Biochemist: The target is a ricin B lectin domain-containing protein from Actinomycetes.

Target sequence: MPAPQASKGASTITGSGGKCLAAGPVTLYGGTALQLYDCDGSASQNWSVASDGSLRSRGECMDVRDAGTVNGSQVQLFSCNTTPAQHWTYTSRRELVNPQSGRCLDADRLEIWDCTGGTDQKWTLPSP

Starting antibody Fv, heavy (HC) and light (LC) chains, each numbered sequentially: VH: EVQLVESGGGLVQPGGSLRLSCAASGFSISDGSMSWVRQAPGKGLEWVATISGGGGATYYLDSVKGRFTISRDSSKNTLYLQMNSLRAEDTAVYYCAPSGQSGFPYWGQGTLVTVSS VL: DIQMTQSPSSLSASVGDRVTITCKASQNIANLLAWYQQKPGKAPKTLIYLASKLATGVPSRFSGSGSGTDFTLTISSLQPEDFATYFCLQSLNFPSTFGQGTKVEIK

Structure prediction before any mutation:
Amino acid sequence: MPAPQASKGASTITGSGGKCLAAGPVTLYGGTALQLYDCDGSASQNWSVASDGSLRSRGECMDVRDAGTVNGSQVQLFSCNTTPAQHWTYTSRRELVNPQSGRCLDADRLEIWDCTGGTDQKWTLPSP
Amino acid sequence: EVQLVESGGGLVQPGGSLRLSCAASGFSISDGSMSWVRQAPGKGLEWVATISGGGGATYYLDSVKGRFTISRDSSKNTLYLQMNSLRAEDTAVYYCAPSGQSGFPYWGQGTLVTVSS
Amino acid sequence: DIQMTQSPSSLSASVGDRVTITCKASQNIANLLAWYQQKPGKAPKTLIYLASKLATGVPSRFSGSGSGTDFTLTISSLQPEDFATYFCLQSLNFPSTFGQGTKVEIK
């Protein structure tokens, strides 16, 4: 008798080109780089949406590096610290906005940027 | 192996200018933030300026705003600090370092700037 | 700006002593606190980052603890090479700010 397969909804954040946001290598700064990569089901592509406005993978938080607020500020995975650099709002336009900066997560270089409405700034979050 | 080599220090009169350089190897300076930190002789450490990775955002200690400019040349993997209108209180050893919320993981050996009449 | 207050400013100790240095932040900095060691004529060296994580190559006699506003660096058994000045740093907000330093001297 086969055991039930765990076939839960996606735990992924998908963006431009249908690719999955993935935790990449640990950087020399102690955070983890983010990459947009073909969806492969790996744990590096597991995300959850927390009620405090954070986006989490492997017990860490999506973070605007150095609490940056300007275009081109890098986005990383970093130790959760409850600061505004780790707060994200998902809009009806499918944008991930960092309210501190008023800027959108952009797939091109995994950075925040002025919200353009472009496809590089549209995201699909994991089901609840 | 991460290496950082500062240069361009020297003796200069008040009101003068110097440009410091920091040649980096073992990592790309455009992948993250880079900072200058200084230490006056016999004194503590003081952050001076940061340039962010990717976007070129810059941040400065209040006492150097308008006088100092941090910049980088990614093709040479080199960080710069242009120091104008130098004052005696700018006398210090100047270090460059990659920087972030985890602090300064690596430091160069520093270059001495002496501002004296 | 976030003020970082180190205690003590200096101390004298013998080889083998347990040494404790504290750093207090003027506001909550979560765990965004690092500790540096500096010997005369040398650049600072990272000991601890994110309040408690040991940097690569740093001996296990060094440890860090604390979160929020109160942080401690401990050297469990002081060695001759540990006579140096120690600084804490907050990296939550610009300007990044250091404590004034703690000089550890041989008794």

Structural biologist: All structures and binding changes here are computational predictions, not measurements.

Biochemist: What does HC G54Q in CDR-H2 do?

Structural biologist: It underperforms the starting design in silico. The glycine only grazes target G72, and with glutamine no reliable pose emerges. The loop may need glycine's small size or flexibility.

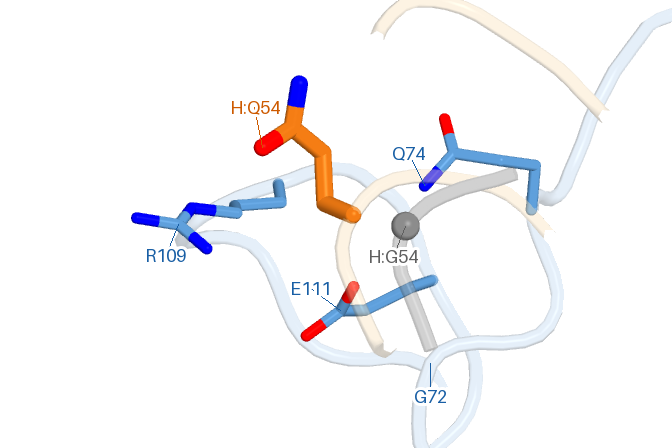
HC G54Q near target G72, Q74, R109 and E111, with the old side chain gray, the new orange and target residues blue. These views use one predicted model apiece and draw its polar contacts as dashes; a bond that most other predictions lack is treated as absent in the text.

Biochemist: And LC L50V in CDR-L2?

Structural biologist: This mutant outperforms in silico and becomes the baseline. Leucine rests against target F78, while valine contacts both F78 and S79. LC Y49 also gains target G30, although HC Q101 stops packing against target D66. The shorter side chain may let this particular design sit closer.

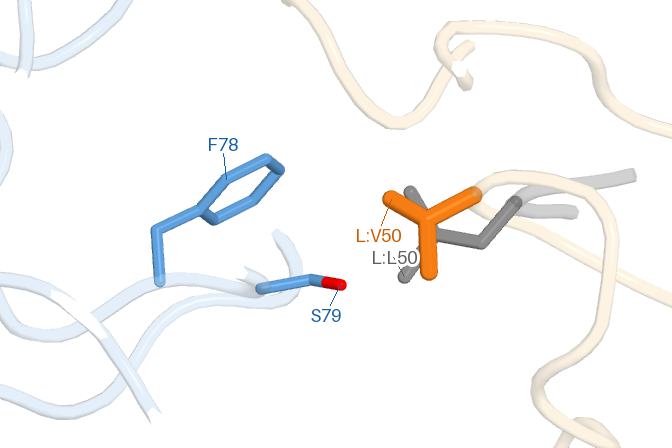
LC L50V with target F78 and S79.

Biochemist: How about HC F27V in CDR-H1?

Structural biologist: It underperforms the baseline in silico. Both residues touch target L28, so the contacts alone don't explain it. Perhaps the larger ring covers that leucine better or supports its own loop.

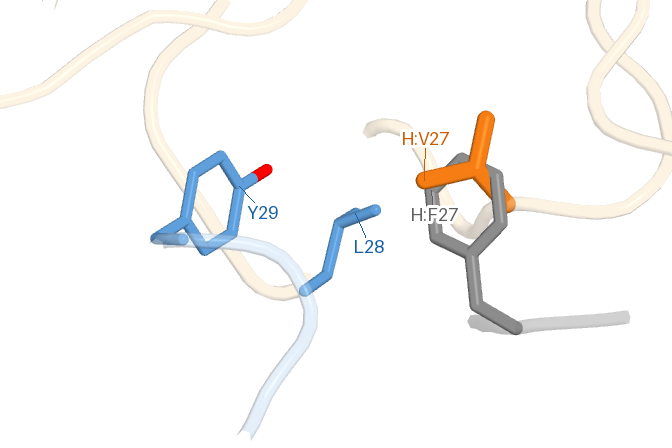
HC F27V with target L28 and Y29.

Biochemist: What happens with LC N31L in CDR-L1?

Structural biologist: It underperforms badly in silico. Asparagine hydrogen-bonds to target S79, which leucine's side chain cannot do, and the mutant has no dependable pose. This spot seems to need a polar group.

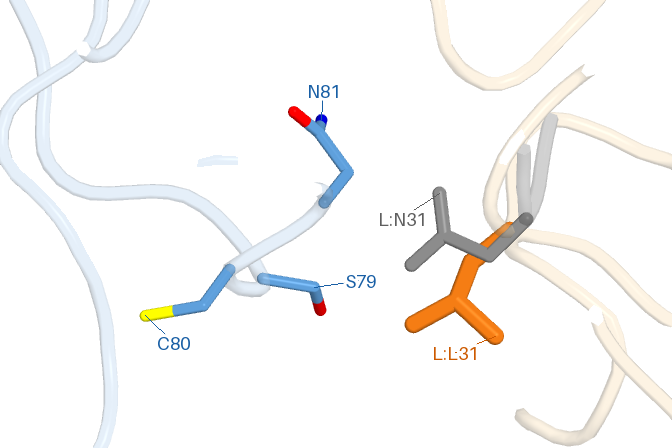
LC N31L with target S79, C80 and N81.

Biochemist: Suppose HC G32F comes with LC Y49Q?

Structural biologist: The pair underperforms by a wide margin in silico. In the baseline, the CDR-H1 glycine's backbone hydrogen-bonds to target Y29, and the framework tyrosine lies against target G30. The mutant cannot be placed confidently. Crowding by phenylalanine or loss of the tyrosine ring could be responsible.

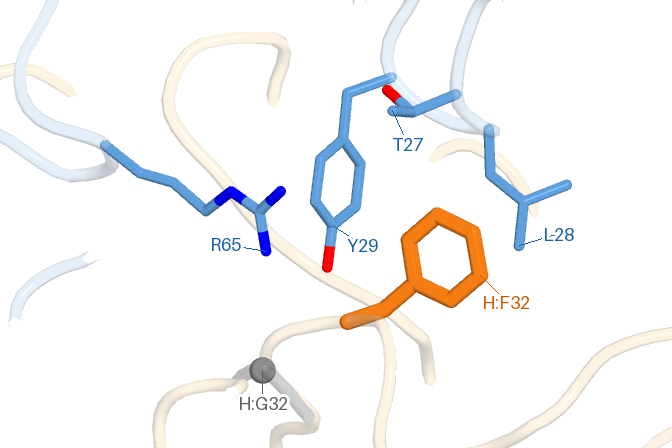
HC G32F with target T27, L28, Y29 and R65.

Biochemist: What about HC S99K in CDR-H3?

Structural biologist: In silico, it heavily underperforms. Serine only brushes target Y29 and D66, whereas lysine forms a salt bridge with D66. But HC G32 loses its hydrogen bond to Y29, and HC Q101 loses its bonds to D66. The long side chain apparently disrupts more than the charge pair repays.

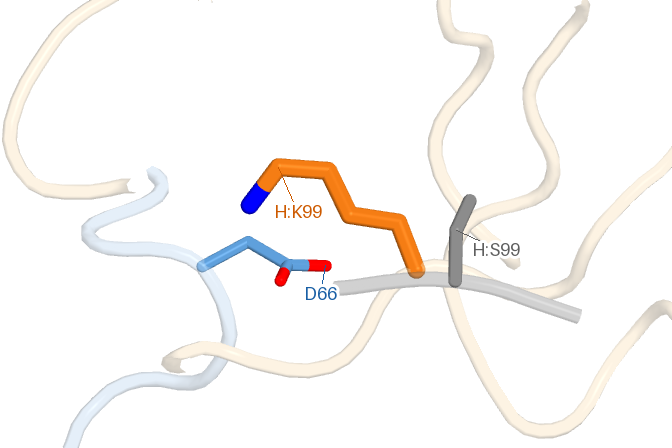
HC S99K with target D66.

Biochemist: And HC P105K together with LC V50I?

Structural biologist: That mutant severely underperforms in silico. The CDR-H3 proline packs against target L28 and the valine against target F78 and S79, but no trustworthy pose survives their replacement. Lysine plausibly suits a hydrophobic neighbor poorly, though neither mutation can be blamed separately.

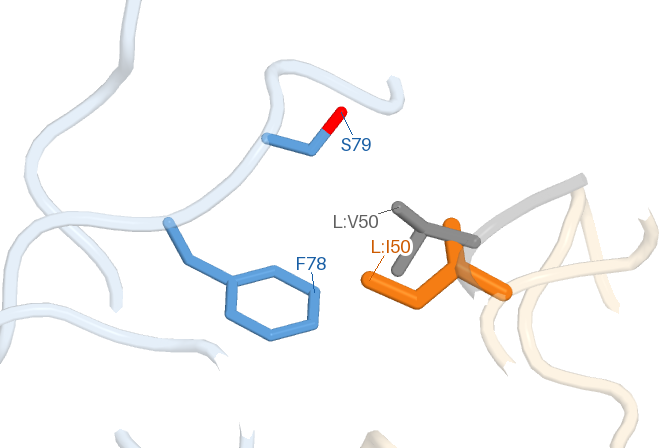
LC V50I with target F78 and S79.

Biochemist: How does LC L32F in CDR-L1 fare?

Structural biologist: It underperforms in silico. Leucine lightly touches target F78 and N81, while phenylalanine packs against N81 and T83. HC Q101 regains packing on target D66, but loses F78 and its hydrogen bonds to Q76 and the D66 backbone. The ring may displace that glutamine.

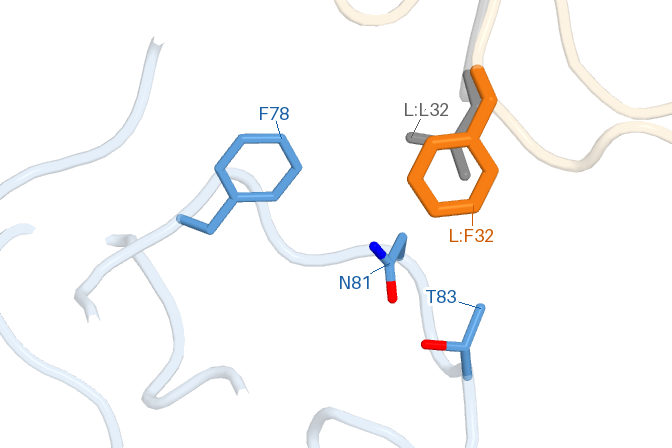
LC L32F with target F78, N81 and T83.

Biochemist: What of HC Q101W with LC K53H?

Structural biologist: They match the baseline in silico and are not kept. In CDR-H3, tryptophan retains its backbone bond to target D66 and trades glutamine's other hydrogen bonds for packing across target D66, A67, F78, T83 and A85. In CDR-L2, histidine loses lysine's salt bridge with target E60. Gains and losses may cancel.

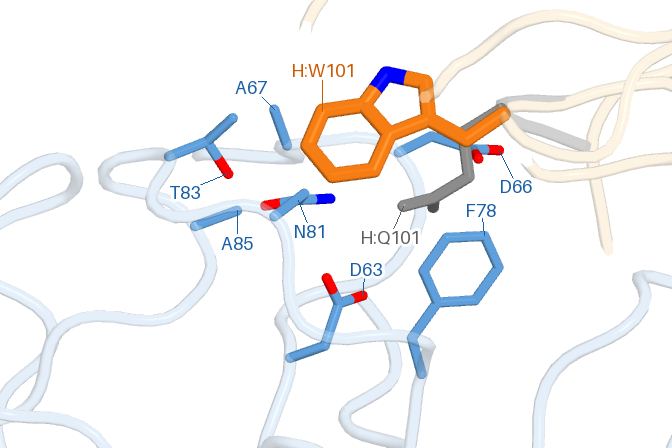
HC Q101W with target D63, D66, A67, F78, T83 and A85.

Biochemist: And HC G100S in CDR-H3?

Structural biologist: It outperforms in silico, so it joins the baseline. Glycine hardly reaches target D66, but serine packs against target Y29 and hydrogen-bonds to its backbone. LC N31 also gains a hydrogen bond and packing with target N81, while HC Q101 loses its bond to target Q76. A small hydroxyl side chain seems well suited to reaching the Y29 backbone.

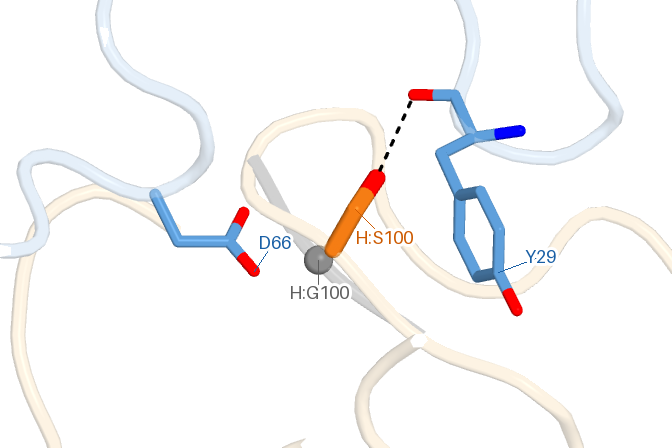
HC G100S with target Y29 and D66.

Biochemist: What do HC S33I and HC P98K do together?

Structural biologist: In silico they underperform drastically. The CDR-H1 serine skims target Y29 and D66, and the CDR-H3 proline sits against target L28. The mutant has no convincing pose. Added bulk, charge beside leucine or lost proline rigidity could each contribute.

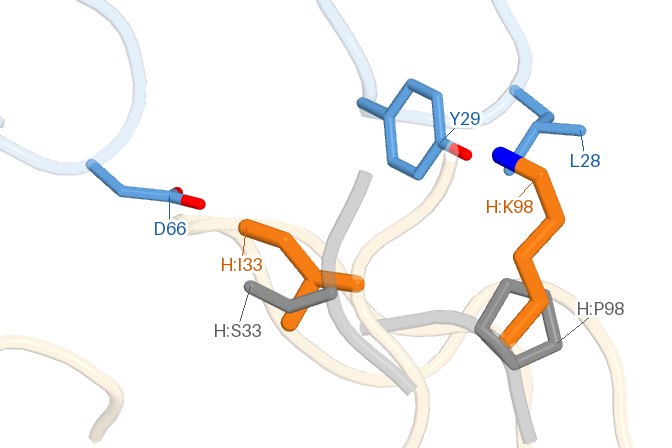
HC S33I and P98K, overlaid on the baseline pose, with target L28, Y29 and D66.

Biochemist: How about HC S102G in CDR-H3?

Structural biologist: This one sharply underperforms in silico. Serine hydrogen-bonds to the target Y29 backbone, while glycine merely grazes target F78. LC N31 lets go of target N81, although HC Y106 picks up target L28. The hydroxyl probably anchors the loop, and glycine may also loosen it.

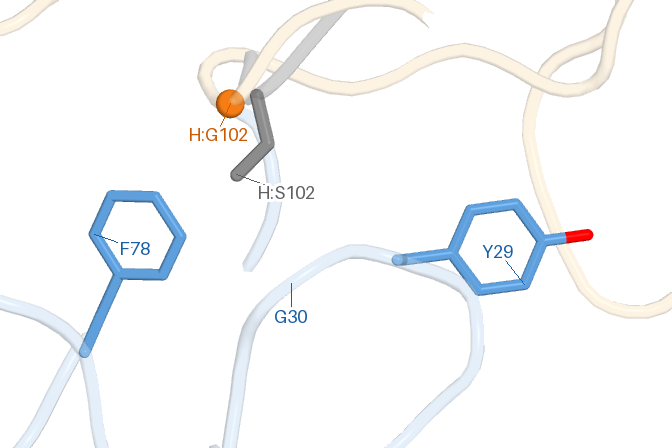
HC S102G with target Y29, G30 and F78.

Biochemist: And HC S28T with HC Q101R?

Structural biologist: Together they outperform in silico, giving a new baseline. CDR-H1 position 28 scarcely touches target Y29 either way. Arginine keeps its backbone bond and packing with target D66, but loses glutamine's F78 contact and hydrogen bonds to target D63 and the D66 backbone. HC S102 now packs against F78, and LC N31 loses target N81. Positive charge may suit the nearby aspartates, but no salt bridge appears, and neither mutation can claim the gain alone.

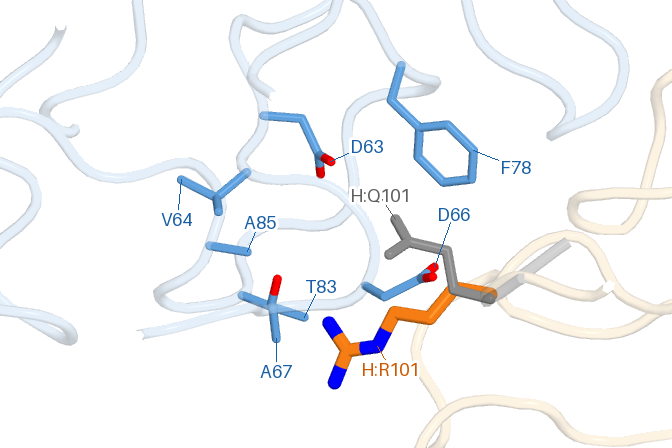
HC Q101R with target D63, D66, A67 and F78.

Biochemist: What about HC A57P with LC F94L?

Structural biologist: Performance is essentially unchanged in silico, so the baseline stays. These CDR-H2 and CDR-L3 positions make no persistent target contact before or after, which probably explains the tolerance.

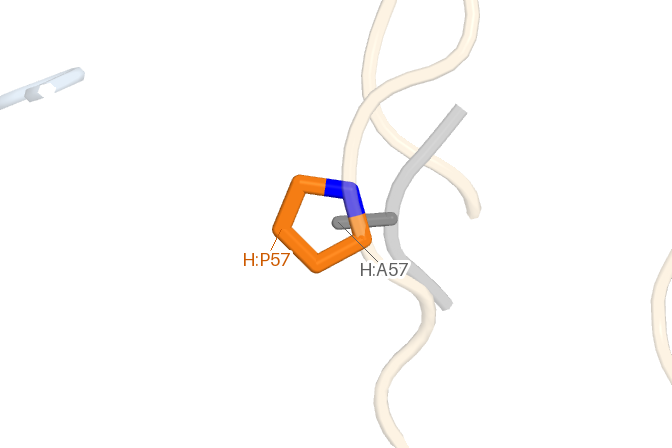
HC A57P, with no target residue close enough to draw.

Biochemist: And HC S99V with HC S100T?

Structural biologist: The mutant greatly underperforms in silico. Valine loses serine's slight touch on target Y29, and threonine still packs there but loses the hydrogen bond. The HC G32 bond to Y29 goes too. HC R101 replaces S102 against target F78, and HC Y106 replaces P98 against target L28. Branched side chains may crowd this stretch, though their effects aren't separable.

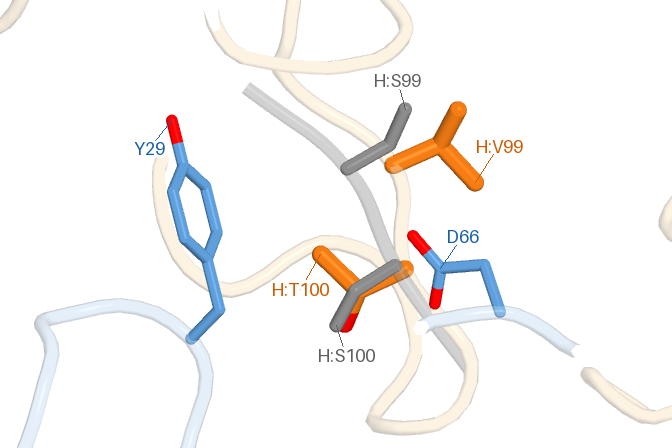
HC S100T and S99V with target Y29 and D66.

Biochemist: What does reverting with LC V50L do?

Structural biologist: It ties in silico, and valine stays. Leucine keeps target F78 but loses S79. LC N31 loses its bond to the target C80 backbone, while HC R101 gains F78. Valine's earlier advantage evidently depends on the surrounding residues.

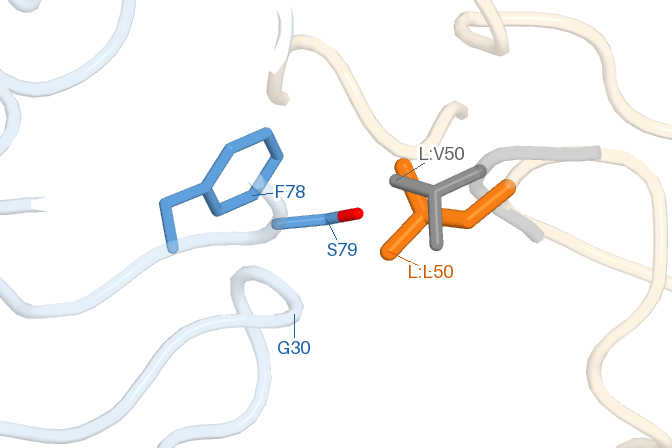
LC V50L with target G30, F78 and S79.

Biochemist: Which design is best overall?

Structural biologist: The one carrying LC L50V and HC S28T, G100S and Q101R. It far outperforms the start in silico, with a confidently predicted interface.

Its sequence: VH: EVQLVESGGGLVQPGGSLRLSCAASGFTISDGSMSWVRQAPGKGLEWVATISGGGGATYYLDSVKGRFTISRDSSKNTLYLQMNSLRAEDTAVYYCAPSSRSGFPYWGQGTLVTVSS VL: DIQMTQSPSSLSASVGDRVTITCKASQNIANLLAWYQQKPGKAPKTLIYVASKLATGVPSRFSGSGSGTDFTLTISSLQPEDFATYFCLQSLNFPSTFGQGTKVEIK

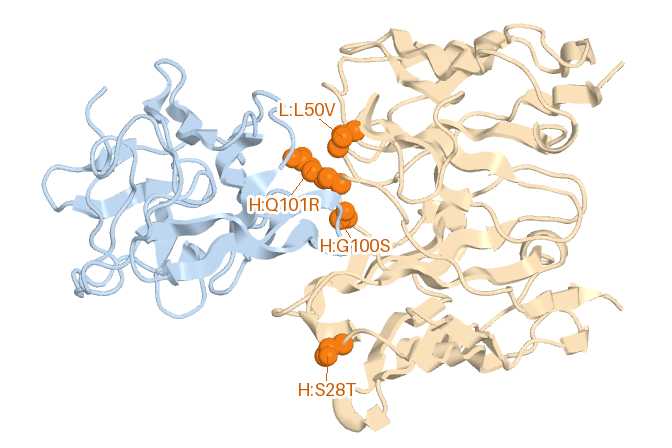
The final complex, with the target pale blue, the binder pale orange and side chains changed from the start as orange spheres.

Biochemist: So what does this target want from a binder?

Structural biologist: The predictions favor hydrophobic cover for target L28, from aromatic HC F27 and prolines HC P98 and P105. Target Y29 takes hydrogen bonds from the HC G32 backbone and from small serines at HC 100 and 102. Target R65 and D66 meet the backbones of HC D31 and R101, with some freedom of side chain at 101.

Around target F78, they favor aliphatic residues at LC 32 and 50, with polar LC N31 bonding to target S79 and C80. LC Y49 covers target G30, and LC K53 pairs with target E60.

They disfavor enlarging HC G54, HC S99 or LC L32, shrinking HC F27, and removing the polar groups of LC N31 or HC S102. A new salt bridge or extra packing appears to be a poor trade when it disturbs the hydrogen bonds around target Y29 and D66.